Client: The target is a KH domain protein from Candidatus Micrarchaeota: MTEFVKIPIERIKVFVGKDGSTKKKLEKKCNVEFNIDSDGDVELIGDPADIFFARDIVKAIGRGFTPEEALRLLEHDYGLYIIPLKDYAHSEKAITRLKGRVIGEKGKIKYNIEEATDSLISIYGNTIAIIAKIDTMEYAKEAIGMLIDGARHTSVLGYLAKTKREIWEARLKGHN

The starting nanobody is: EVQLVESGGGLVQAGGSLRLSCVASGISYSLFGAAWYRQPPGNERDWVATILGDQTAYADSVKGRFTVSRDNAKNTLYLQMNSLEPEDTATYYCWDRASKIWGQGTLVTVSS

Predicted starting complex, target first:
């Protein structure tokens, strides 16, 4: 079975790594073969289920995550969500402003979202991508949605404080 | 120990329907990434369907007839099989991505 995923050309070196070492590690972890060309087209070869799960790892690397971050997607209950900023803004200037709102001063808003929701967020090109567990993914999406919709940072931080408490309480019940 | 147990197999007439279940036990997580495979008598195990969160994929031979779904509250994976054909006769297996464990299988026989 074979499938193709395209990544930005500037992400090829991240995907392949020094002397191909990253690509080899990814192939072993995903149980697929990767062939990548100079245009960033990544061919995935293997069992259909393995390809299905590996394609999100390739997409995550393409959206700015490190290979180590992307490999989280092989762990139980982790998923990838990609927000295309062109759905919300139609100029480069407007997209840059949305990215700035999610990053926040010195990266503090992004950090607060990641910390409160136990997620990884990559802001790359025209996308914001999230790696998170199923039980916290919707909280991260909501926080980012509030920022895209123009909510004040204080409102988002209040939401995150409540969210952090709710996740902690839910996880204590799961341990009991 | 993590265990996957399939059920719902049996004998059905061509054109009929069956719903298979795969119940996971001994896990602390959901069946977020999982798949169905089948092994026809005397043949190798073939991929049928995959689910990852809300995303699904199907083998061409079952598209439009089979639907995979999941109930996280019950840690159960389902395979709804409609418009069954004799060629669908096989032992059906579920597989969990996180644990890489297979179920023991449930036999489906479709008669002419």
């Amino acid at each position: 079975m074979t499938e193709f995923v395209k990544i930005p050309i500037e992400r090829i070196k991240v995907f392949v790594g020094k002397d191909g070492s990253t690509k080899k590690k990814l192939e072993k972890k995903c149980n697929v073969e990767f062939n990548i060309d100079s245009d960033g087209d990544v061919e995935l070869i293997g069992d259909p289920a393995d390809i299905f799960f590996a394609r999100d790892i390739v997409k995550a690397i393409g959206r700015g995550f490190t290979p180590e971050e992307a490999l989280r997607l092989l762990e139980h209950d982790y998923g990838l969500y990609i927000i295309p900023l062109k759905d919300y803004a139609h100029s480069e200037k407007a997209i840059t402003r949305l990215k700035g709102r999610v990053i926040g001063e010195k990266g503090k808003i992004k950090y607060n979202i990641e910390e409160a929701t136990d997620s990884l967020i990559s802001i790359y090109g025209n996308t914001i991508a999230i790696i998170a567990k199923i039980d916290t993914m919707e909280y991260a999406k909501e926080a980012i949605g509030m920022l895209i919709d123009g909510a004040r940072h204080t409102s988002v931080l209040g939401y995150l404080a409540k969210t952090k408490r709710e996740i902690w309480e839910a996880r204590l019940k799961g341990h009991n | 120990e993590v265990q996957l147990v399939e059920s719902g197999g049996g004998l059905v007439q061509a054109g009929g329907s069956l719903r298979l279940s795969c119940v996971a036990s001994g896990i602390s997580y959901s069946l977020f990434g999982a798949a169905w495979y089948r092994q026809p008598p005397g043949n190798e195990r073939d991929w049928v369907a995959t689910i990852l969160g809300d995303q699904t994929a199907y083998a061409d031979s079952v598209k439009g007839r089979f639907t995979v779904s999941r109930d996280n509250a019950k840690n159960t994976l389902y395979l709804q099989m409609n418009s069954l054909e004799p060629e669908d006769t096989a032992t059906y297996y579920c597989w969990d991505r996180a644990s890489k464990i297979w179920g023991q299988g449930t036999l489906v026989t479709v008669s002419s």

Where do they meet?

Consultant: Numbering each chain sequentially, the site includes a helical stretch with target P48, A49, F52, F53, R55 and D56, and a neighbouring patch of L73 through G79 plus I134. The binder's CDR2 covers target F52 and F53, CDR1 lies along H76 to G79, and CDR3 reaches F53 and H76. Framework Y37 and W47 meet target D47 and P48. All structures and outcomes here are computed, with no measurements behind them.

Client: Explain whether Y29->F/S30->T/G33->R gains or loses affinity compared with the start.

Consultant: It gains predicted affinity and becomes the incumbent, the best design so far. Binder G33 only grazes target F53. R33 lies against F53 and L73, forms a salt bridge with D56, and hydrogen-bonds to the backbone of L73 and Y78. Binder T30 keeps serine's hydrogen bonds to target D77 and adds packing with D77 and I134, while binder F29 stays against target H76. Arginine plausibly contributes most, but the substitutions come together and share the credit.

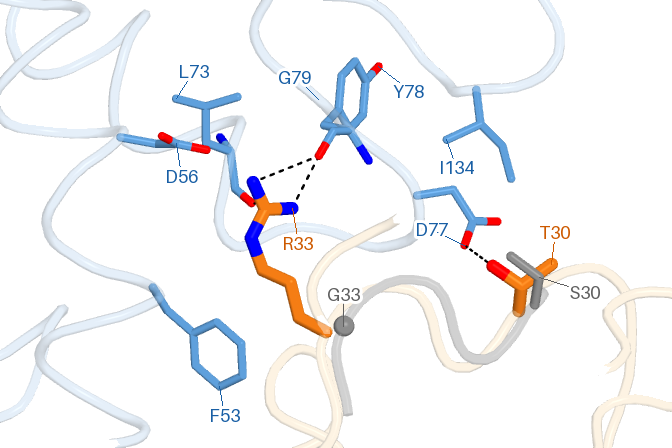
G33->R and S30->T near target F53, D56, L73, D77 and I134, with old side chains gray, new ones orange and target residues blue. The close-ups each come from a single predicted structure, whose polar contacts are dashed; the discussion ignores those that don't recur across predictions.

Client: Does S28->N strengthen binding?

Consultant: No, predicted binding gets weaker, so S28 stays. This CDR1 serine brushes target D77 and H175, and asparagine just as lightly brushes H175 and N176. Binder Q55 even gains a hydrogen bond to target R55, so the contacts don't explain the loss.

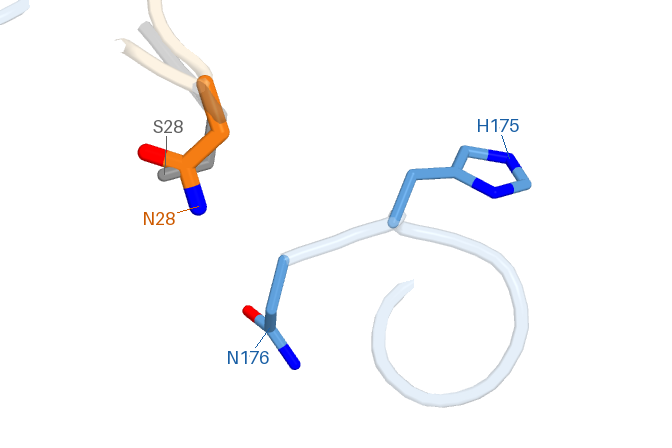
S28->N beside target H175 and N176.

Client: What does D96->E do to binding?

Consultant: It strengthens predicted binding, and the incumbent now includes it. Either acid at this CDR3 position hardly reaches target H76, but with glutamate, binder S99 gains a hydrogen bond to that histidine. The longer side chain may help indirectly by settling the loop.

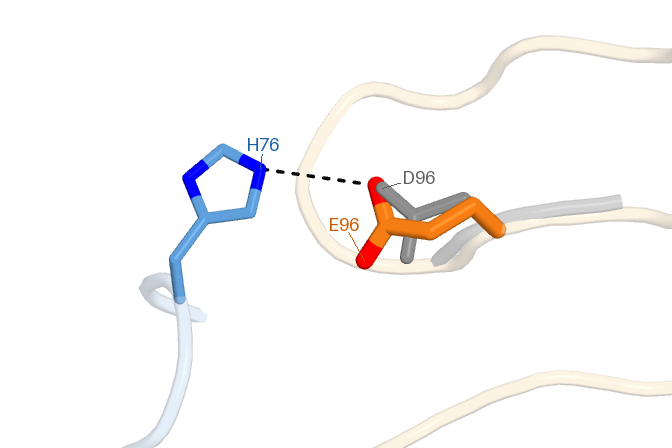
D96->E beside target H76.

Client: Does F29->N/Q55->E/A98->Y gain or lose affinity against the incumbent?

Consultant: It loses a great deal of predicted affinity, and none of it is kept. Binder N29 moves from target H76 to D77, while binder T30 loses its hydrogen bonds and packing with D77 and meets H76, as do binder I27 and S28. CDR1 appears to slip along the surface. In CDR2, E55 still touches target F52 but brings negative charge near D56. In CDR3, Y98 keeps alanine's partners, target E75 and H76. This design cannot apportion the blame.

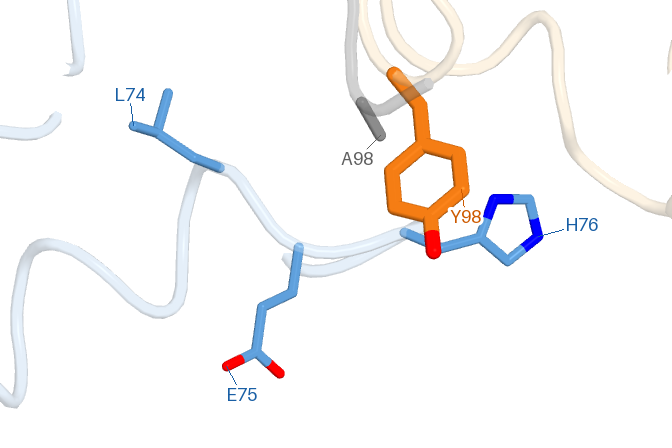
A98->Y beside target L74, E75 and H76.

Client: Does T30->Y make binding stronger?

Consultant: No, binding is predicted to be far weaker. Tyrosine keeps the backbone hydrogen bond to target D77 and still rests against D77 and I134, but the side-chain hydrogen bond disappears. Serine and threonine both hold a hydroxyl close to the backbone, whereas tyrosine's probably lies too far out for the aspartate.

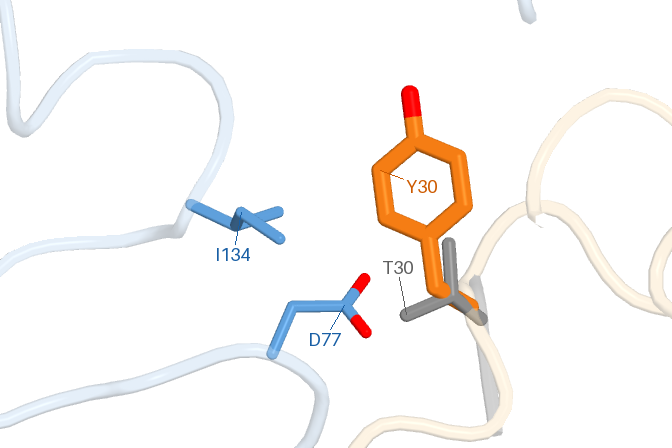
T30->Y beside target D77 and I134.

Client: What is the effect of A35->L?

Consultant: It greatly weakens predicted binding. Binder A35, at the end of CDR1, only skims target A49. The leucine design cannot be placed reliably on the target, so crowding by the larger side chain is only a guess.

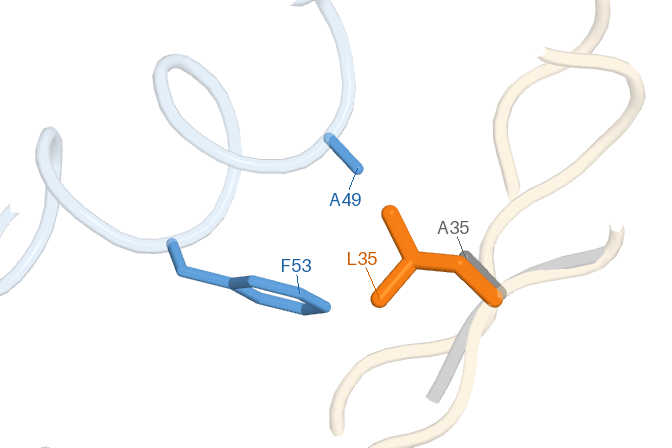
A35->L, laid onto the earlier design's pose, near target A49 and F53.

Client: Explain whether T50->V gains or loses affinity.

Consultant: It gains predicted affinity and is carried into the incumbent. Both residues at this CDR2 position nestle against target A49, F52 and F53. Valine has nearly threonine's shape, with a methyl replacing the hydroxyl. It probably suits these nonpolar neighbours because burying it spares the cost of stripping water from a polar group.

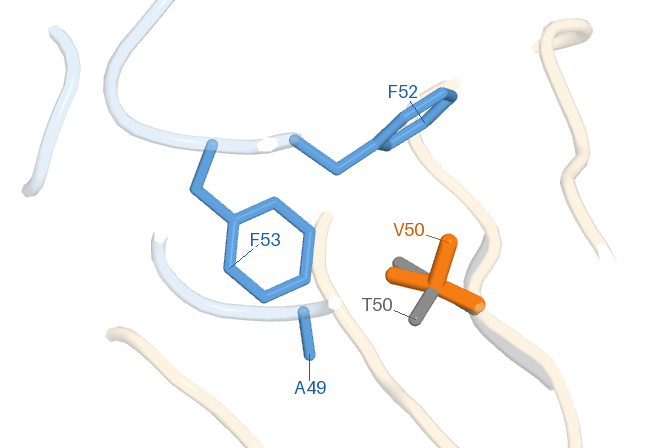
T50->V beside target A49, F52 and F53.

Client: Does L52->R/Q55->D/S99->G strengthen binding?

Consultant: No, modelled binding gets much weaker, and the incumbent stands. In CDR2, R52 keeps leucine's contacts with target F52 and F53, adding a hydrogen bond to the F52 backbone and a salt bridge with D56, but it also approaches the positive R55. Binder D55 stays against target F52. Binder G99 loses serine's hydrogen bond to target H76, though binder E96 picks one up. Binder T30 and R97 lose packing with target D77 and L74, respectively. Repulsion and lost packing may outweigh the new bonds, but no substitution is isolated.

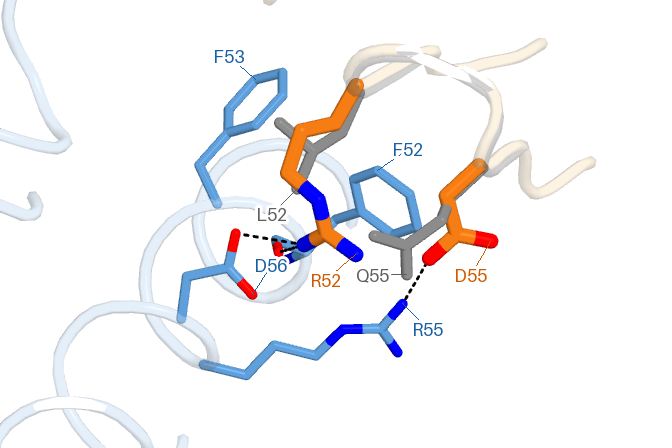
L52->R and Q55->D near target F52, F53, R55 and D56.

Client: What does A57->F do to binding?

Consultant: It sharply weakens predicted binding. A57 in CDR2 sits against target F52, and with phenylalanine no dependable bound arrangement emerges. Aromatic rings can pair well, but there may be room here only for something small.

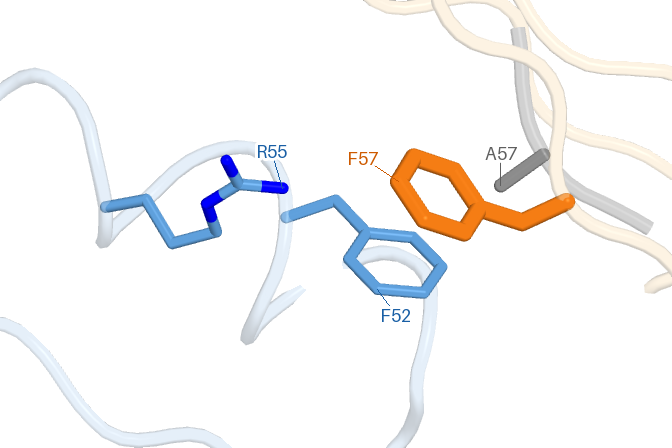
A57->F near target F52 and R55.

Client: Is affinity gained or lost with A98->E?

Consultant: Much is predicted to be lost. Glutamate touches target E75 and H76 as alanine does, but other contacts give way: binder R33's salt bridge with target D56, binder R97's packing with target L74, and binder S99's hydrogen bond to target H76. The larger residue seems to disturb its neighbours, and an acid beside E75 may add to the cost.

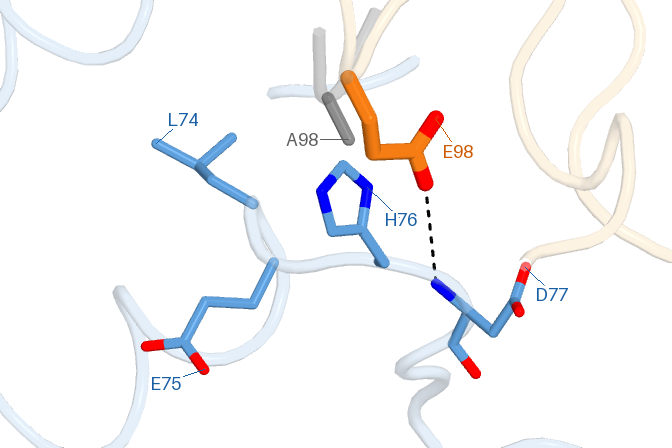
A98->E beside target L74, E75, H76 and D77.

Client: Does F29->L strengthen binding?

Consultant: No, computed binding gets far weaker. Leucine still contacts target H76, but binder S99 loses its hydrogen bond to that residue. A flat aromatic ring may support and orient the histidine better than a branched side chain does.

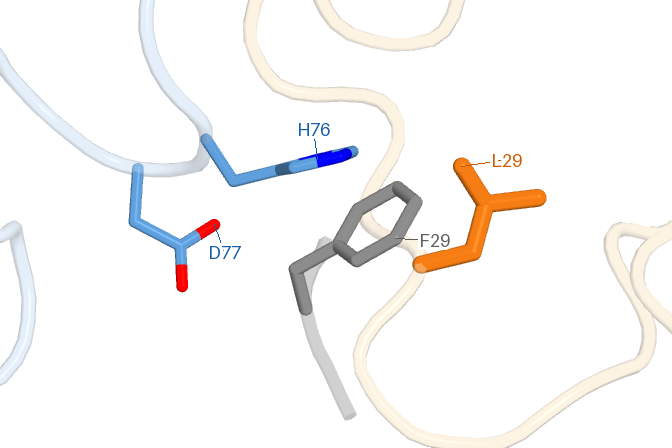
F29->L beside target H76 and D77.

Client: What does A98->Y do on its own?

Consultant: It weakens predicted binding severely. Tyrosine keeps contact with target E75 and H76, and binder W95 gains contact with target F53. Yet binder R33 again loses its salt bridge and S99 its hydrogen bond. Since neutral tyrosine and charged glutamate share these losses, size is the likelier problem. This substitution may also have hurt the earlier combination containing it.

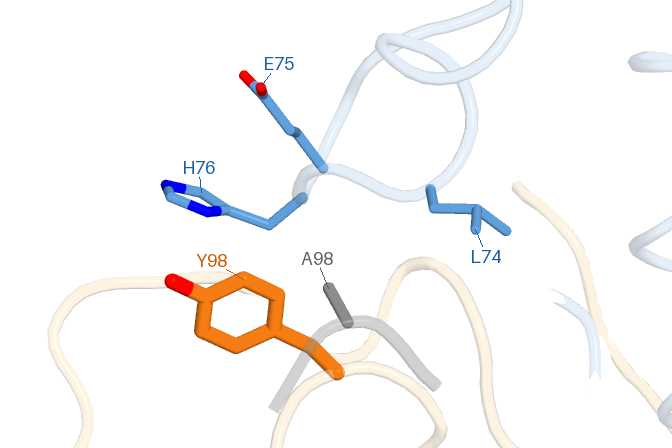
A98->Y near target L74, E75 and H76.

Client: Explain whether L52->H gains or loses affinity against the incumbent.

Consultant: It loses predicted affinity by a wide margin. Histidine retains contact with target F52 and F53 and adds hydrogen bonds to the F52 backbone and D56. Binder Q55 and W95 gain contacts too. However, binder R33 loses its salt bridge with target D56, and binder T30 and F32 no longer fit closely against target D77. As with arginine here, a polar residue reaching D56 may unsettle CDR1's grip.

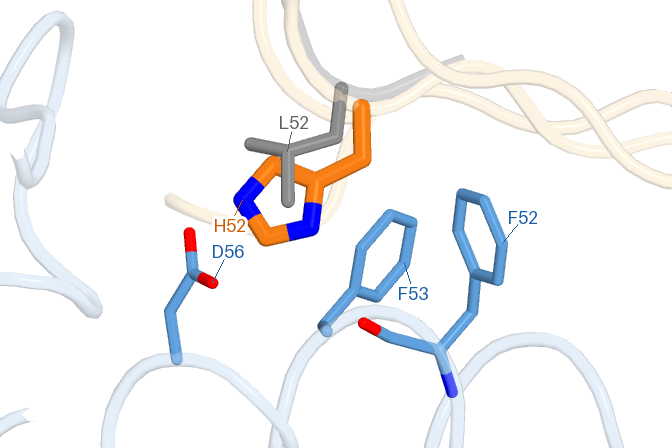
L52->H beside target F52, F53 and D56.

Client: Does F29->I improve binding?

Consultant: No, binding is expected to be much weaker. Binder F29 leans on target H76, but the isoleucine design has no trustworthy placement from which to read contacts. Together with leucine, it suggests that hydrophobicity alone cannot replace the ring.

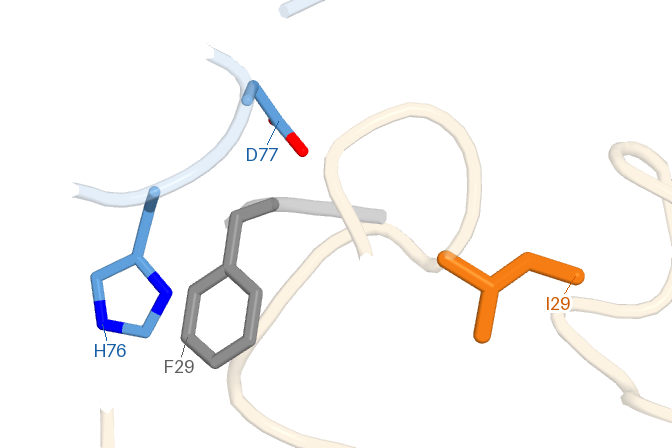
F29->I, laid onto the earlier design's pose, near target H76 and D77.

Client: What does F32->W/R33->T/S99->Y do to binding?

Consultant: It greatly weakens predicted binding, and the bound geometry is uncertain. In the incumbent, binder F32 fits against target D77, Y78, G79 and I134, binder R33 reaches target D56, and binder S99 bonds to target H76. Threonine lacks arginine's reach and charge, and the larger aromatics may not fit, but these effects cannot be separated.

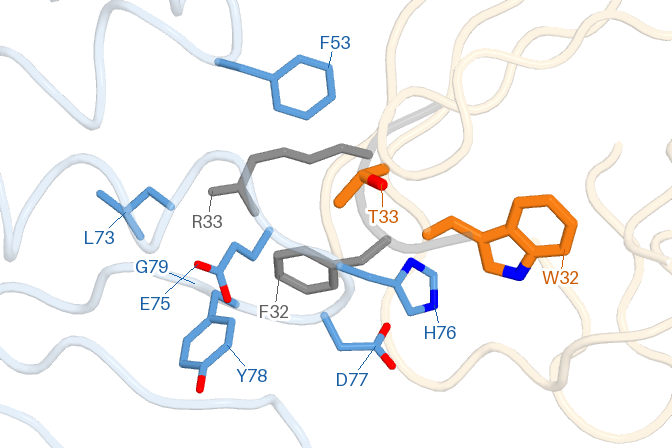
R33->T and F32->W near target F53, L73, D77, Y78 and G79.

Client: Does T30->R/F32->Y/E96->D gain or lose affinity?

Consultant: It loses predicted affinity. Binder R30 keeps the backbone hydrogen bond to target D77 and contact with I134, but gives up the side-chain bond and packing with D77. Binder Y32 holds target G79 and I134 while losing D77 and Y78. Binder D96 makes no stable target contact, and S99's hydrogen bond to target H76 disappears. That fits glutamate's proposed indirect role, though any of these substitutions could contribute.

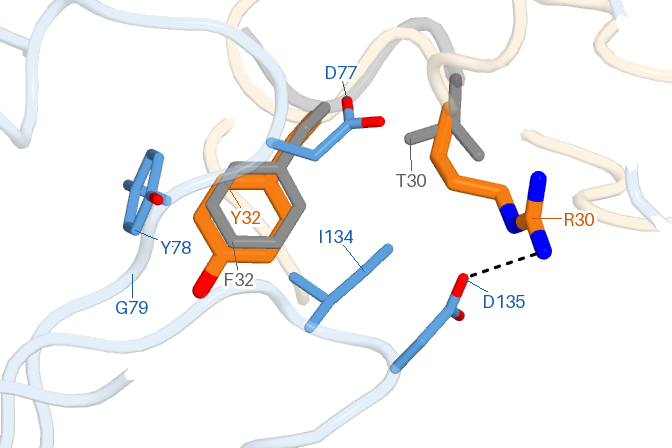
F32->Y and T30->R near target D77, Y78, G79 and I134.

Client: Which design is best overall?

Consultant: The incumbent carrying Y29->F/S30->T/G33->R/T50->V/D96->E. Its interface is confidently modelled, and it is predicted to bind far better than the start.

Its sequence is: EVQLVESGGGLVQAGGSLRLSCVASGISFTLFRAAWYRQPPGNERDWVAVILGDQTAYADSVKGRFTVSRDNAKNTLYLQMNSLEPEDTATYYCWERASKIWGQGTLVTVSS

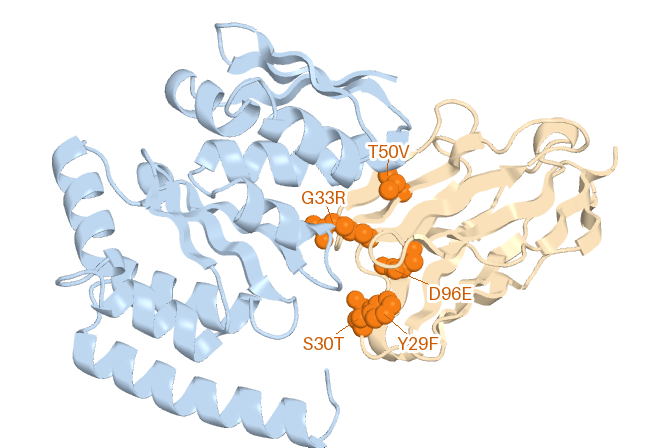
The whole final complex, with the target pale blue, the binder pale orange and side chains that differ from the start as orange spheres.

Client: What does this target want from a binder?

Consultant: In CDR1, the predictions favor an aromatic ring at 29 against target H76, a short hydroxyl side chain at 30 for target D77, and phenylalanine at 32 beside target G79 and I134. They favor arginine at 33, reaching target D56 and the backbone of L73 and Y78, although positions 32 and 33 change only in combinations.

In CDR2, they favor nonpolar V50 and L52 over target F52 and F53, with a small A57 alongside. In CDR3, they favor a small A98, and E96 with S99 bonding to target H76. Framework Y37 and W47 and CDR3's R97 complete the interface, with no alternatives tried.

They argue against bulk at binder positions 35, 57 and 98, branched aliphatic residues at 29, long side chains at 30, asparagine at 28 and polar residues at 52, even when those offer new hydrogen bonds.